The target was a DsrH-like protein from Acinetobacter, or possibly one domain of it. Its binding site centred on a largely nonpolar helix near the C-terminus, together with the neighbouring strands and loops.

Target sequence: MNRTLYLVQCCSSSTQNILAKLKQIYSDHDHVVFLGESVATLNQADLAPFSQRYCLETEQVLLNPDLVSTLTLLNYAQFADLVLQFERCISLK

Starting minibinder, 85 residues: SEALLRELRERVKAVYAALKAAGHLDEAVRLVLMFALVDREAEERGGEPDYNSSLDDSYPYREVFDLIDRLAEEHPAAKAFLARL

Predicted complex (target, then binder):
Amino acid sequence: MNRTLYLVQCCSSSTQNILAKLKQIYSDHDHVVFLGESVATLNQADLAPFSQRYCLETEQVLLNPDLVSTLTLLNYAQFADLVLQFERCISLK
Amino acid sequence: SEALLRELRERVKAVYAALKAAGHLDEAVRLVLMFALVDREAEERGGEPDYNSSLDDSYPYREVFDLIDRLAEEHPAAKAFLARL
């Protein structure tokens, strides 16, 4: 079964709605990267279903400080490497 | 289409590897970011063909193919890696 990389690129008010849909299809082999405004409204409950989750270092300032240790932080080169590890990348807006 | 996306991915991987090895990391990353951010729905059509002739599933990828062509023209290493596909 092919694993999927999900890129959550929605506005901050849509994050929970997008994650409700993602929870229905996410498997433990899948990874999710939160990008842009989507990080601003995240809480611990939002993240719990998604075992392999990431945020960009450059966007860390938008993230609730309590969550920083619960995500893997990527620079752009690490993000590029991650994208290329997956045959399937899906952007969620 | 799935076949087109797979082809694009292999080209992106080849150009990324060539540019990274040649010391052009910023350009390599930009290519991968453009590829990763091509707009796609979280749900795919459930295996059924989309017969809407006014839309071509390959259209969202054209900009990434165009960037690959430009990078291959500008960087002999990228052109060489693409030729090995």
């Amino acid at each position: 079964m092919n694993r999927t990389l999900y890129l959550v690129q929605c506005c901050s008010s849509s994050t929970q709605n997008i994650l409700a849909k993602l929870k229905q299809i996410y498997s433990d082999h899948d990874h999710v990267v939160f990008l842009g405004e989507s990080v601003a409204t995240l809480n611990q409950a939002d993240l719990a279903p998604f075992s392999q989750r990431y945020c960009l270092e450059t966007e860390q300032v938008l993230l609730n400080p309590d969550l920083v240790s619960t995500l893997t932080l990527l620079n752009y080169a690490q993000f590029a490497d991650l994208v290329l590890q997956f045959e399937r990348c899906i952007s969620l807006k | 289409s799935e076949a087109l996306l797979r082809e694009l991915r292999e080209r992106v991987k080849a150009v990324y590897a060539a540019l990274k090895a040649a010391g052009h990391l910023d350009e390599a990353v930009r290519l991968v970011l453009m590829f990763a951010l091509v707009d796609r729905e979280a749900e795919e059509r459930g295996g059924e063909p989309d017969y809407n002739s006014s839309l071509d599933d390959s259209y969202p990828y054209r900009e990434v193919f165009d960037l690959i062509d430009r990078l291959a023209e500008e960087h002999p290493a990228a052109k060489a890696f693409l030729a090995r596909l």

The structures described here were models, and every effect on binding came from a calculation on the interface rather than from an experiment.

In the starting complex, the binder's second helix laid Val29, Val32, Leu33 and Ala36 along the target helix, between Tyr76 and Leu84. Its first helix contributed Arg9, Lys13, Tyr16 and Lys20, which met the target between Ala80 and Glu87. This design was the first incumbent, the running best on which each candidate was built and against which it was judged.

## Candidate 1: position 32

Valine 32, in the binder's second helix, was mutated to alanine. The valine had nestled against target Ala80, Val83 and Leu84. Predicted affinity was far lower, and the binder could no longer be placed reliably. Removing two methyl groups probably left this hydrophobic patch underfilled.

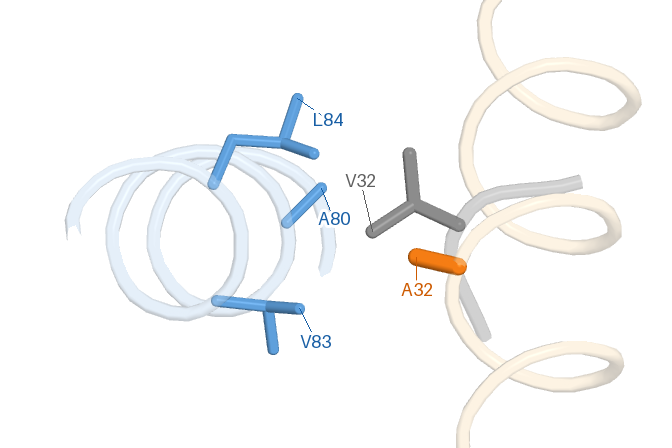
Valine 32 (old side chain, gray) to alanine (new, orange), overlaid on the incumbent's pose, with target Ala80, Val83 and Leu84 in blue. In every panel, a dashed line is a polar contact in that particular model; the discussion ignores those that don't recur across predictions.

## Candidate 2: position 32

Valine 32 to methionine offered the same three target residues a longer, flexible side chain. Predicted affinity decreased sharply, with no dependable model of the complex. Hydrophobicity alone was apparently insufficient: taken with alanine, this suggested a space suited to valine's compact, branched shape.

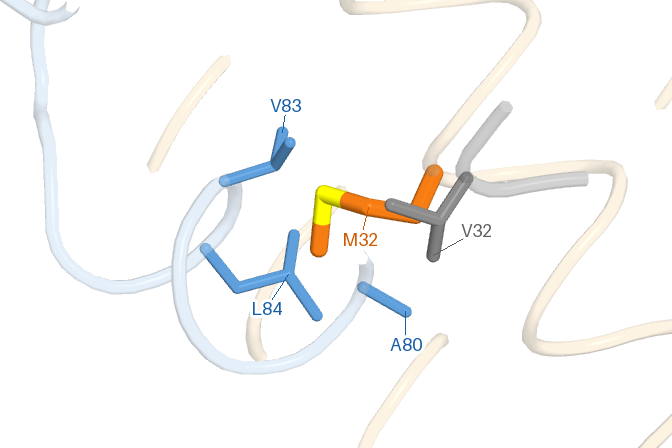
Valine 32 to methionine, overlaid on the incumbent's pose beside target Ala80, Val83 and Leu84.

## Candidate 3: position 57

Aspartate 57 to glutamate lengthened a binder loop residue that had no consistent contact with the target. The mutation was predicted to improve binding, and this candidate became the incumbent. Glutamate made no lasting contact either, so the contacts did not explain the gain.

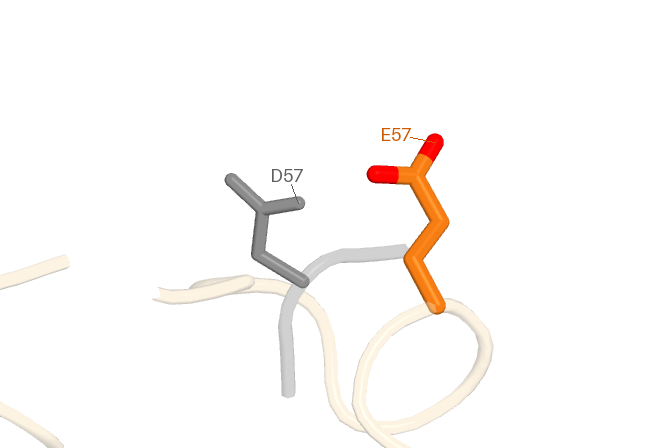
Aspartate 57 to glutamate, with the previous binder overlaid on the new pose and no target residue near enough to draw.

## Candidate 4: position 41

In the binder's third helix, glutamate 41 was changed to tryptophan. The glutamate had only grazed target Ser91 and Lys93. Predicted affinity was much lower, and the binding arrangement became uncertain. The bulky indole may have crowded the target's final strand, or the lost negative charge may have mattered near Lys93.

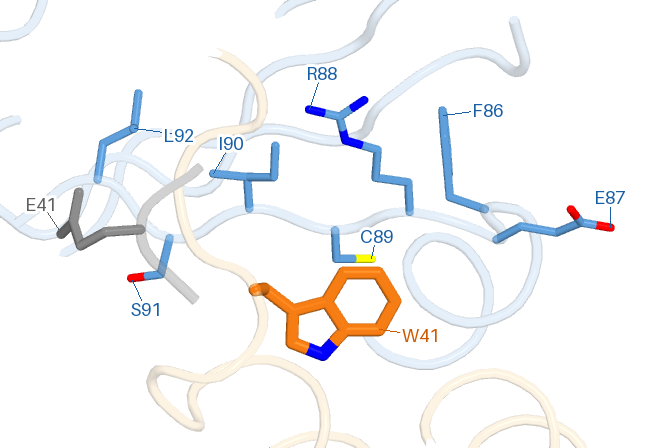
Glutamate 41 to tryptophan, overlaid on the incumbent's pose beside target Phe86 through Leu92.

## Candidate 5: position 16

Tyrosine 16 to methionine altered the binder's first helix, where the ring had rested on target Ala80 and Leu84 and the hydroxyl had hydrogen-bonded to Asp81. A large decrease in predicted affinity followed, without a trustworthy pose. Methionine offered neither a flat ring nor a hydrogen-bond donor, and either loss could have contributed.

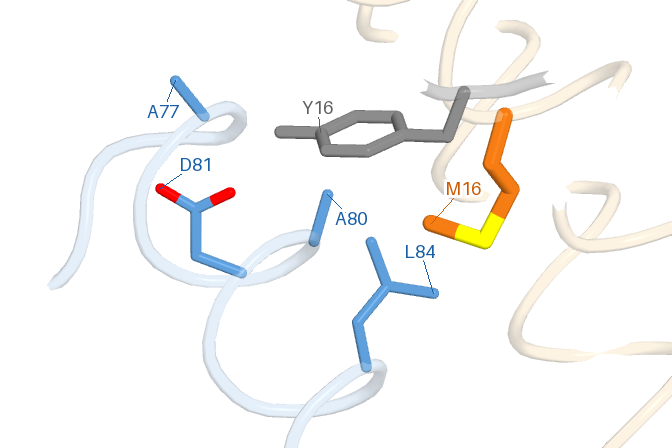
Tyrosine 16 to methionine, with target Ala77, Ala80, Asp81 and Leu84.

## Candidate 6: position 33

Leucine 33 to lysine put a positive charge on the binder's second helix, where leucine had leaned against target Phe79. This was predicted to impair binding severely. No well-defined complex emerged, plausibly because burying an ammonium group on a nonpolar surface costs it favorable interactions with water.

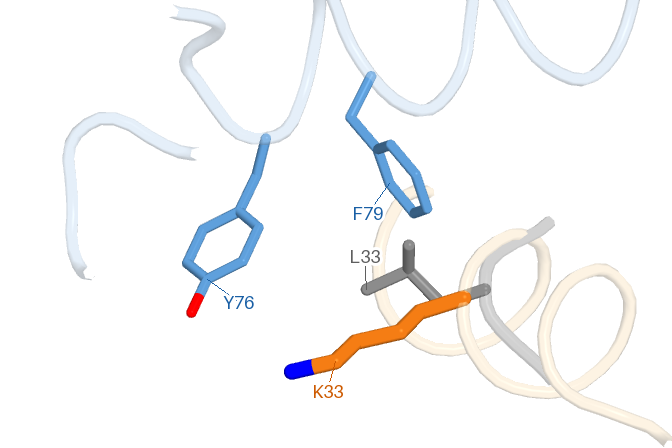
Leucine 33 to lysine, with target Tyr76 and Phe79.

## Candidate 7: position 16

Tyrosine 16 to histidine exchanged the ring touching target Ala80, Asp81 and Leu84 for a smaller, more polar one. Predicted affinity was far lower than the incumbent's, and the binder's placement was unresolved. Histidine can donate a hydrogen bond, but it may have been too short to reach Asp81 while covering the nonpolar pair.

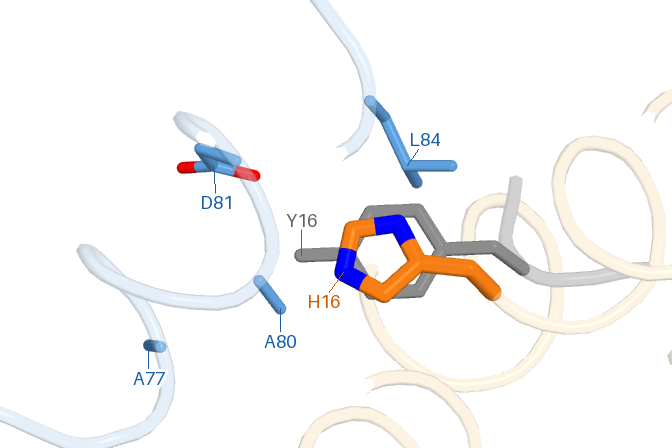
Tyrosine 16 to histidine, with target Ala77, Ala80, Asp81 and Leu84.

## Candidate 8: position 33

Leucine 33 to glutamate brought a negative charge to the binder's contact with target Phe79. Predicted affinity decreased steeply, leaving no reliable contacts to inspect. Since both charges fared badly, the likely problem was replacing a hydrocarbon that packed well against the aromatic ring with a group that prefers water.

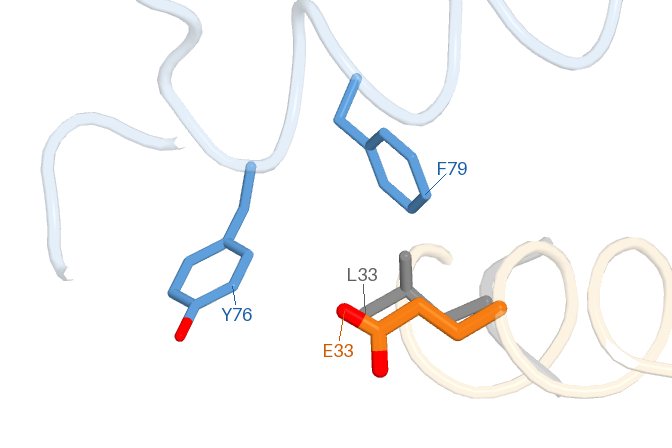
Leucine 33 to glutamate, with target Tyr76 and Phe79.

## Candidate 9: position 16

Tyrosine 16 to phenylalanine kept the ring that lay on target Ala80 and Leu84 and removed the hydroxyl bonded to Asp81. The candidate had much lower predicted affinity and no convincing pose. Because only the hydroxyl differed, this was the clearest indication that the hydrogen bond mattered.

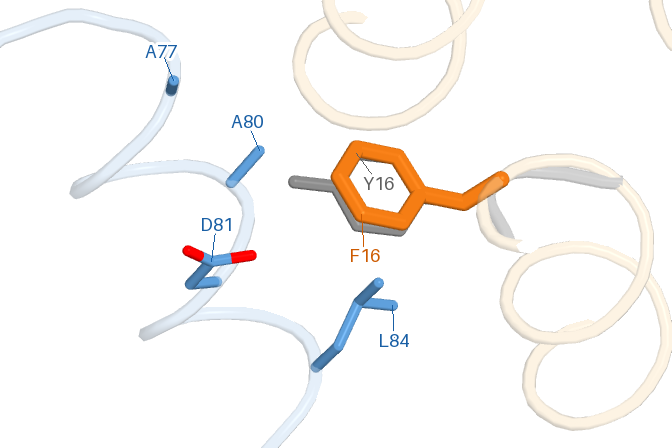
Tyrosine 16 to phenylalanine, overlaid on the incumbent's pose beside target Ala77, Ala80, Asp81 and Leu84.

## Candidate 10: position 37

Leucine 37 to phenylalanine enlarged a residue in the binder's second helix that had touched target Gln9. Predicted affinity increased, and the mutation joined Glu57 in the incumbent. The binder shifted, and the ring met target Leu7, Leu35 and Phe79 as well as Gln9. It probably filled a hydrophobic recess between the target's strands and helix that leucine had left open.

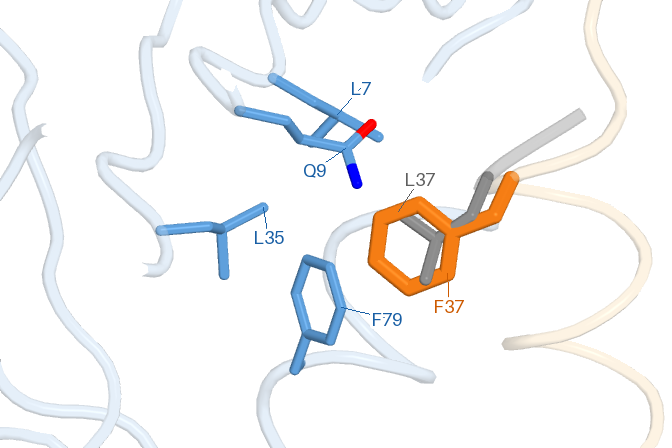
Leucine 37 to phenylalanine, with target Leu7, Gln9, Leu35 and Phe79.

## Candidate 11: position 13

On the binder's first helix, lysine 13, which lay against target Leu84, was mutated to tyrosine. The change was predicted to impair binding greatly. Tyrosine still touched Leu84, but gained no new partner, and the pose moved. A rigid ring in place of a flexible chain may have disturbed the fit elsewhere, though the local contacts did not settle the cause.

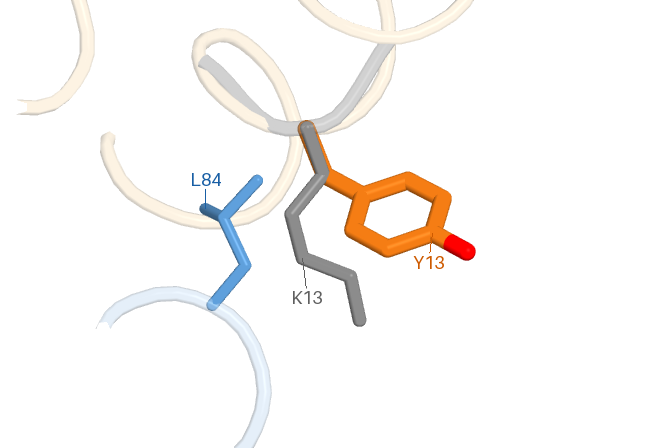
Lysine 13 to tyrosine, with target Leu84.

## Candidate 12: position 16

Tyrosine 16 to arginine placed a positive side chain where the phenol had engaged target Asp81, Ala80 and Leu84. Predicted affinity was far lower, and the complex could not be modelled with confidence. Although arginine can pair with aspartate, all the replacements here suggested a need for both tyrosine's ring and the precise reach of its hydroxyl.

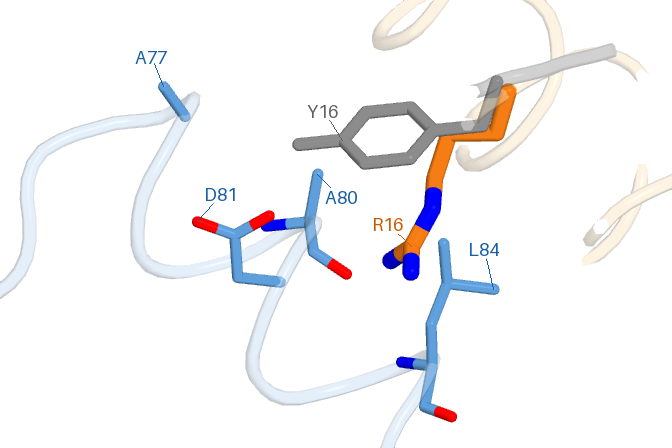
Tyrosine 16 to arginine, overlaid on the incumbent's pose beside target Ala77, Ala80, Asp81 and Leu84.

## Candidate 13: position 5

Leucine 5 to tyrosine changed a residue early in the binder's first helix that had no regular partner on the target. Predicted affinity was higher, making this the new incumbent. Tyrosine formed a hydrogen bond to the backbone of target Cys89. Its length and polar tip probably let it secure a strand that leucine could not engage.

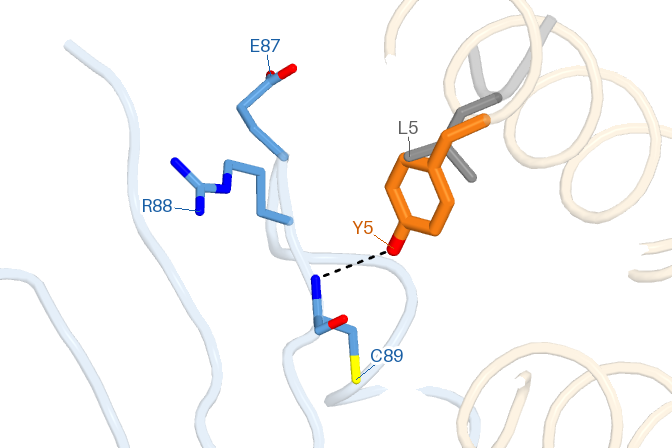
Leucine 5 to tyrosine, with target Glu87, Arg88 and Cys89.

## Candidate 14: position 56

Aspartate 56 to glycine removed a binder loop side chain that had made no persistent target contact. Predicted affinity increased, and the glycine was carried forward. It only brushed target Gln9 and Lys93, too lightly to account for the gain. Greater backbone freedom or the loss of a charge may have helped the loop settle.

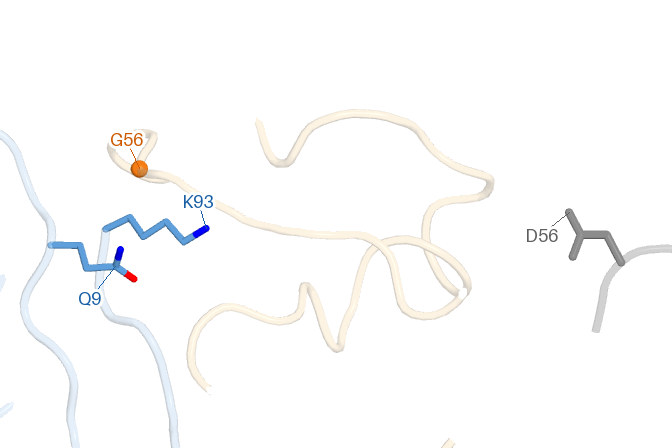
Aspartate 56 to glycine, with the previous binder overlaid on the new pose beside target Gln9 and Lys93.

## Candidate 15: position 81

Phenylalanine 81 to alanine trimmed a residue in the binder's fifth helix that had no sustained contact with the target. Predicted affinity was essentially unchanged, so the incumbent stayed. Alanine also lay outside the interface, which likely explained the indifference, although this did not establish that the ring was dispensable for folding.

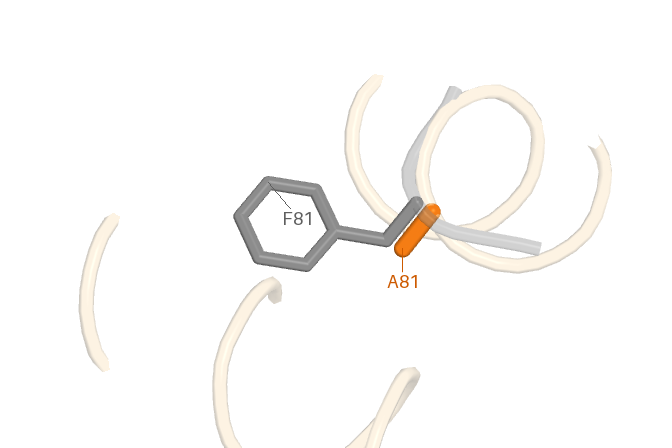
Phenylalanine 81 to alanine, with no target residue close enough to show.

## Candidate 16: position 53

Serine 53 to aspartate added a negative charge to a binder loop, where serine had made glancing contact with target Lys93. Predicted affinity remained about the same, and the mutation was not kept. Aspartate found no steady partner, suggesting that a nearby lysine was not enough to produce a useful salt bridge.

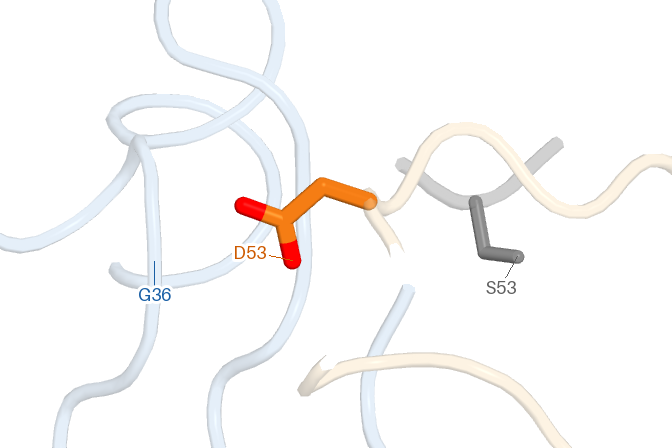
Serine 53 to aspartate, with the previous binder overlaid on the new pose beside target Gly36.

## The final design

The best design was candidate 14, which combined leucine 5 to tyrosine, leucine 37 to phenylalanine, aspartate 56 to glycine and aspartate 57 to glutamate. Its predicted affinity was far higher than that of the start, and its interface was confidently modelled.

Final sequence: SEALYRELRERVKAVYAALKAAGHLDEAVRLVLMFAFVDREAEERGGEPDYNSSLGESYPYREVFDLIDRLAEEHPAAKAFLARL

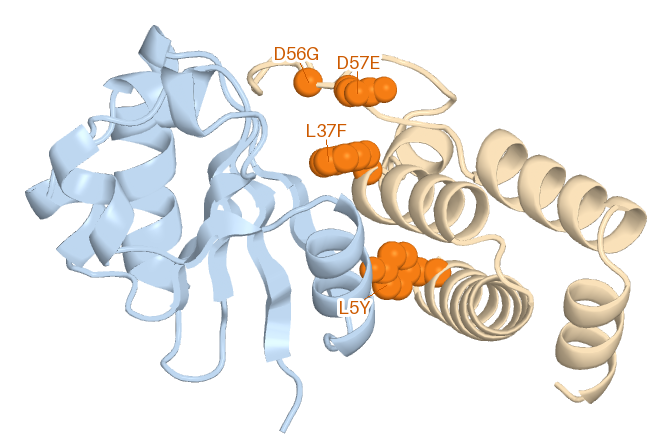
The final complex, with the target pale blue, the binder pale orange and the side chains that differ from the start as orange spheres.

## What the target wanted from a binder

The predictions favored a closely fitted hydrophobic face on the binder's second helix: compact Val32 against target Ala80, Val83 and Leu84, nonpolar Leu33 against Tyr76 and Phe79, and aromatic Phe37 reaching Leu7 and Leu35. Binder Val29, Phe35 and Ala36 completed this face but were not varied.

On the first helix, they favored well-placed hydrogen bonds, from Tyr16 to target Asp81 and from Tyr5 to the backbone of target Cys89. In the final model, Tyr5 also rested on target Arg88. Binder Arg9 bonded to the target backbone at Leu84 and Phe86, and Lys20 formed a salt bridge with target Asp81, though neither was tested by mutation.

In the binder's loop, glycine at 56 and glutamate at 57 were preferred for less certain reasons. The final model showed a backbone hydrogen bond between Glu57 and target Lys93, while binder Ser54 touched target Cys10 and hydrogen-bonded to Ser14.

The predictions argued against shrinking or lengthening binder Val32, putting either charge at 33, giving up the tyrosine at 16, or introducing a bulky aromatic residue at 13 or 41.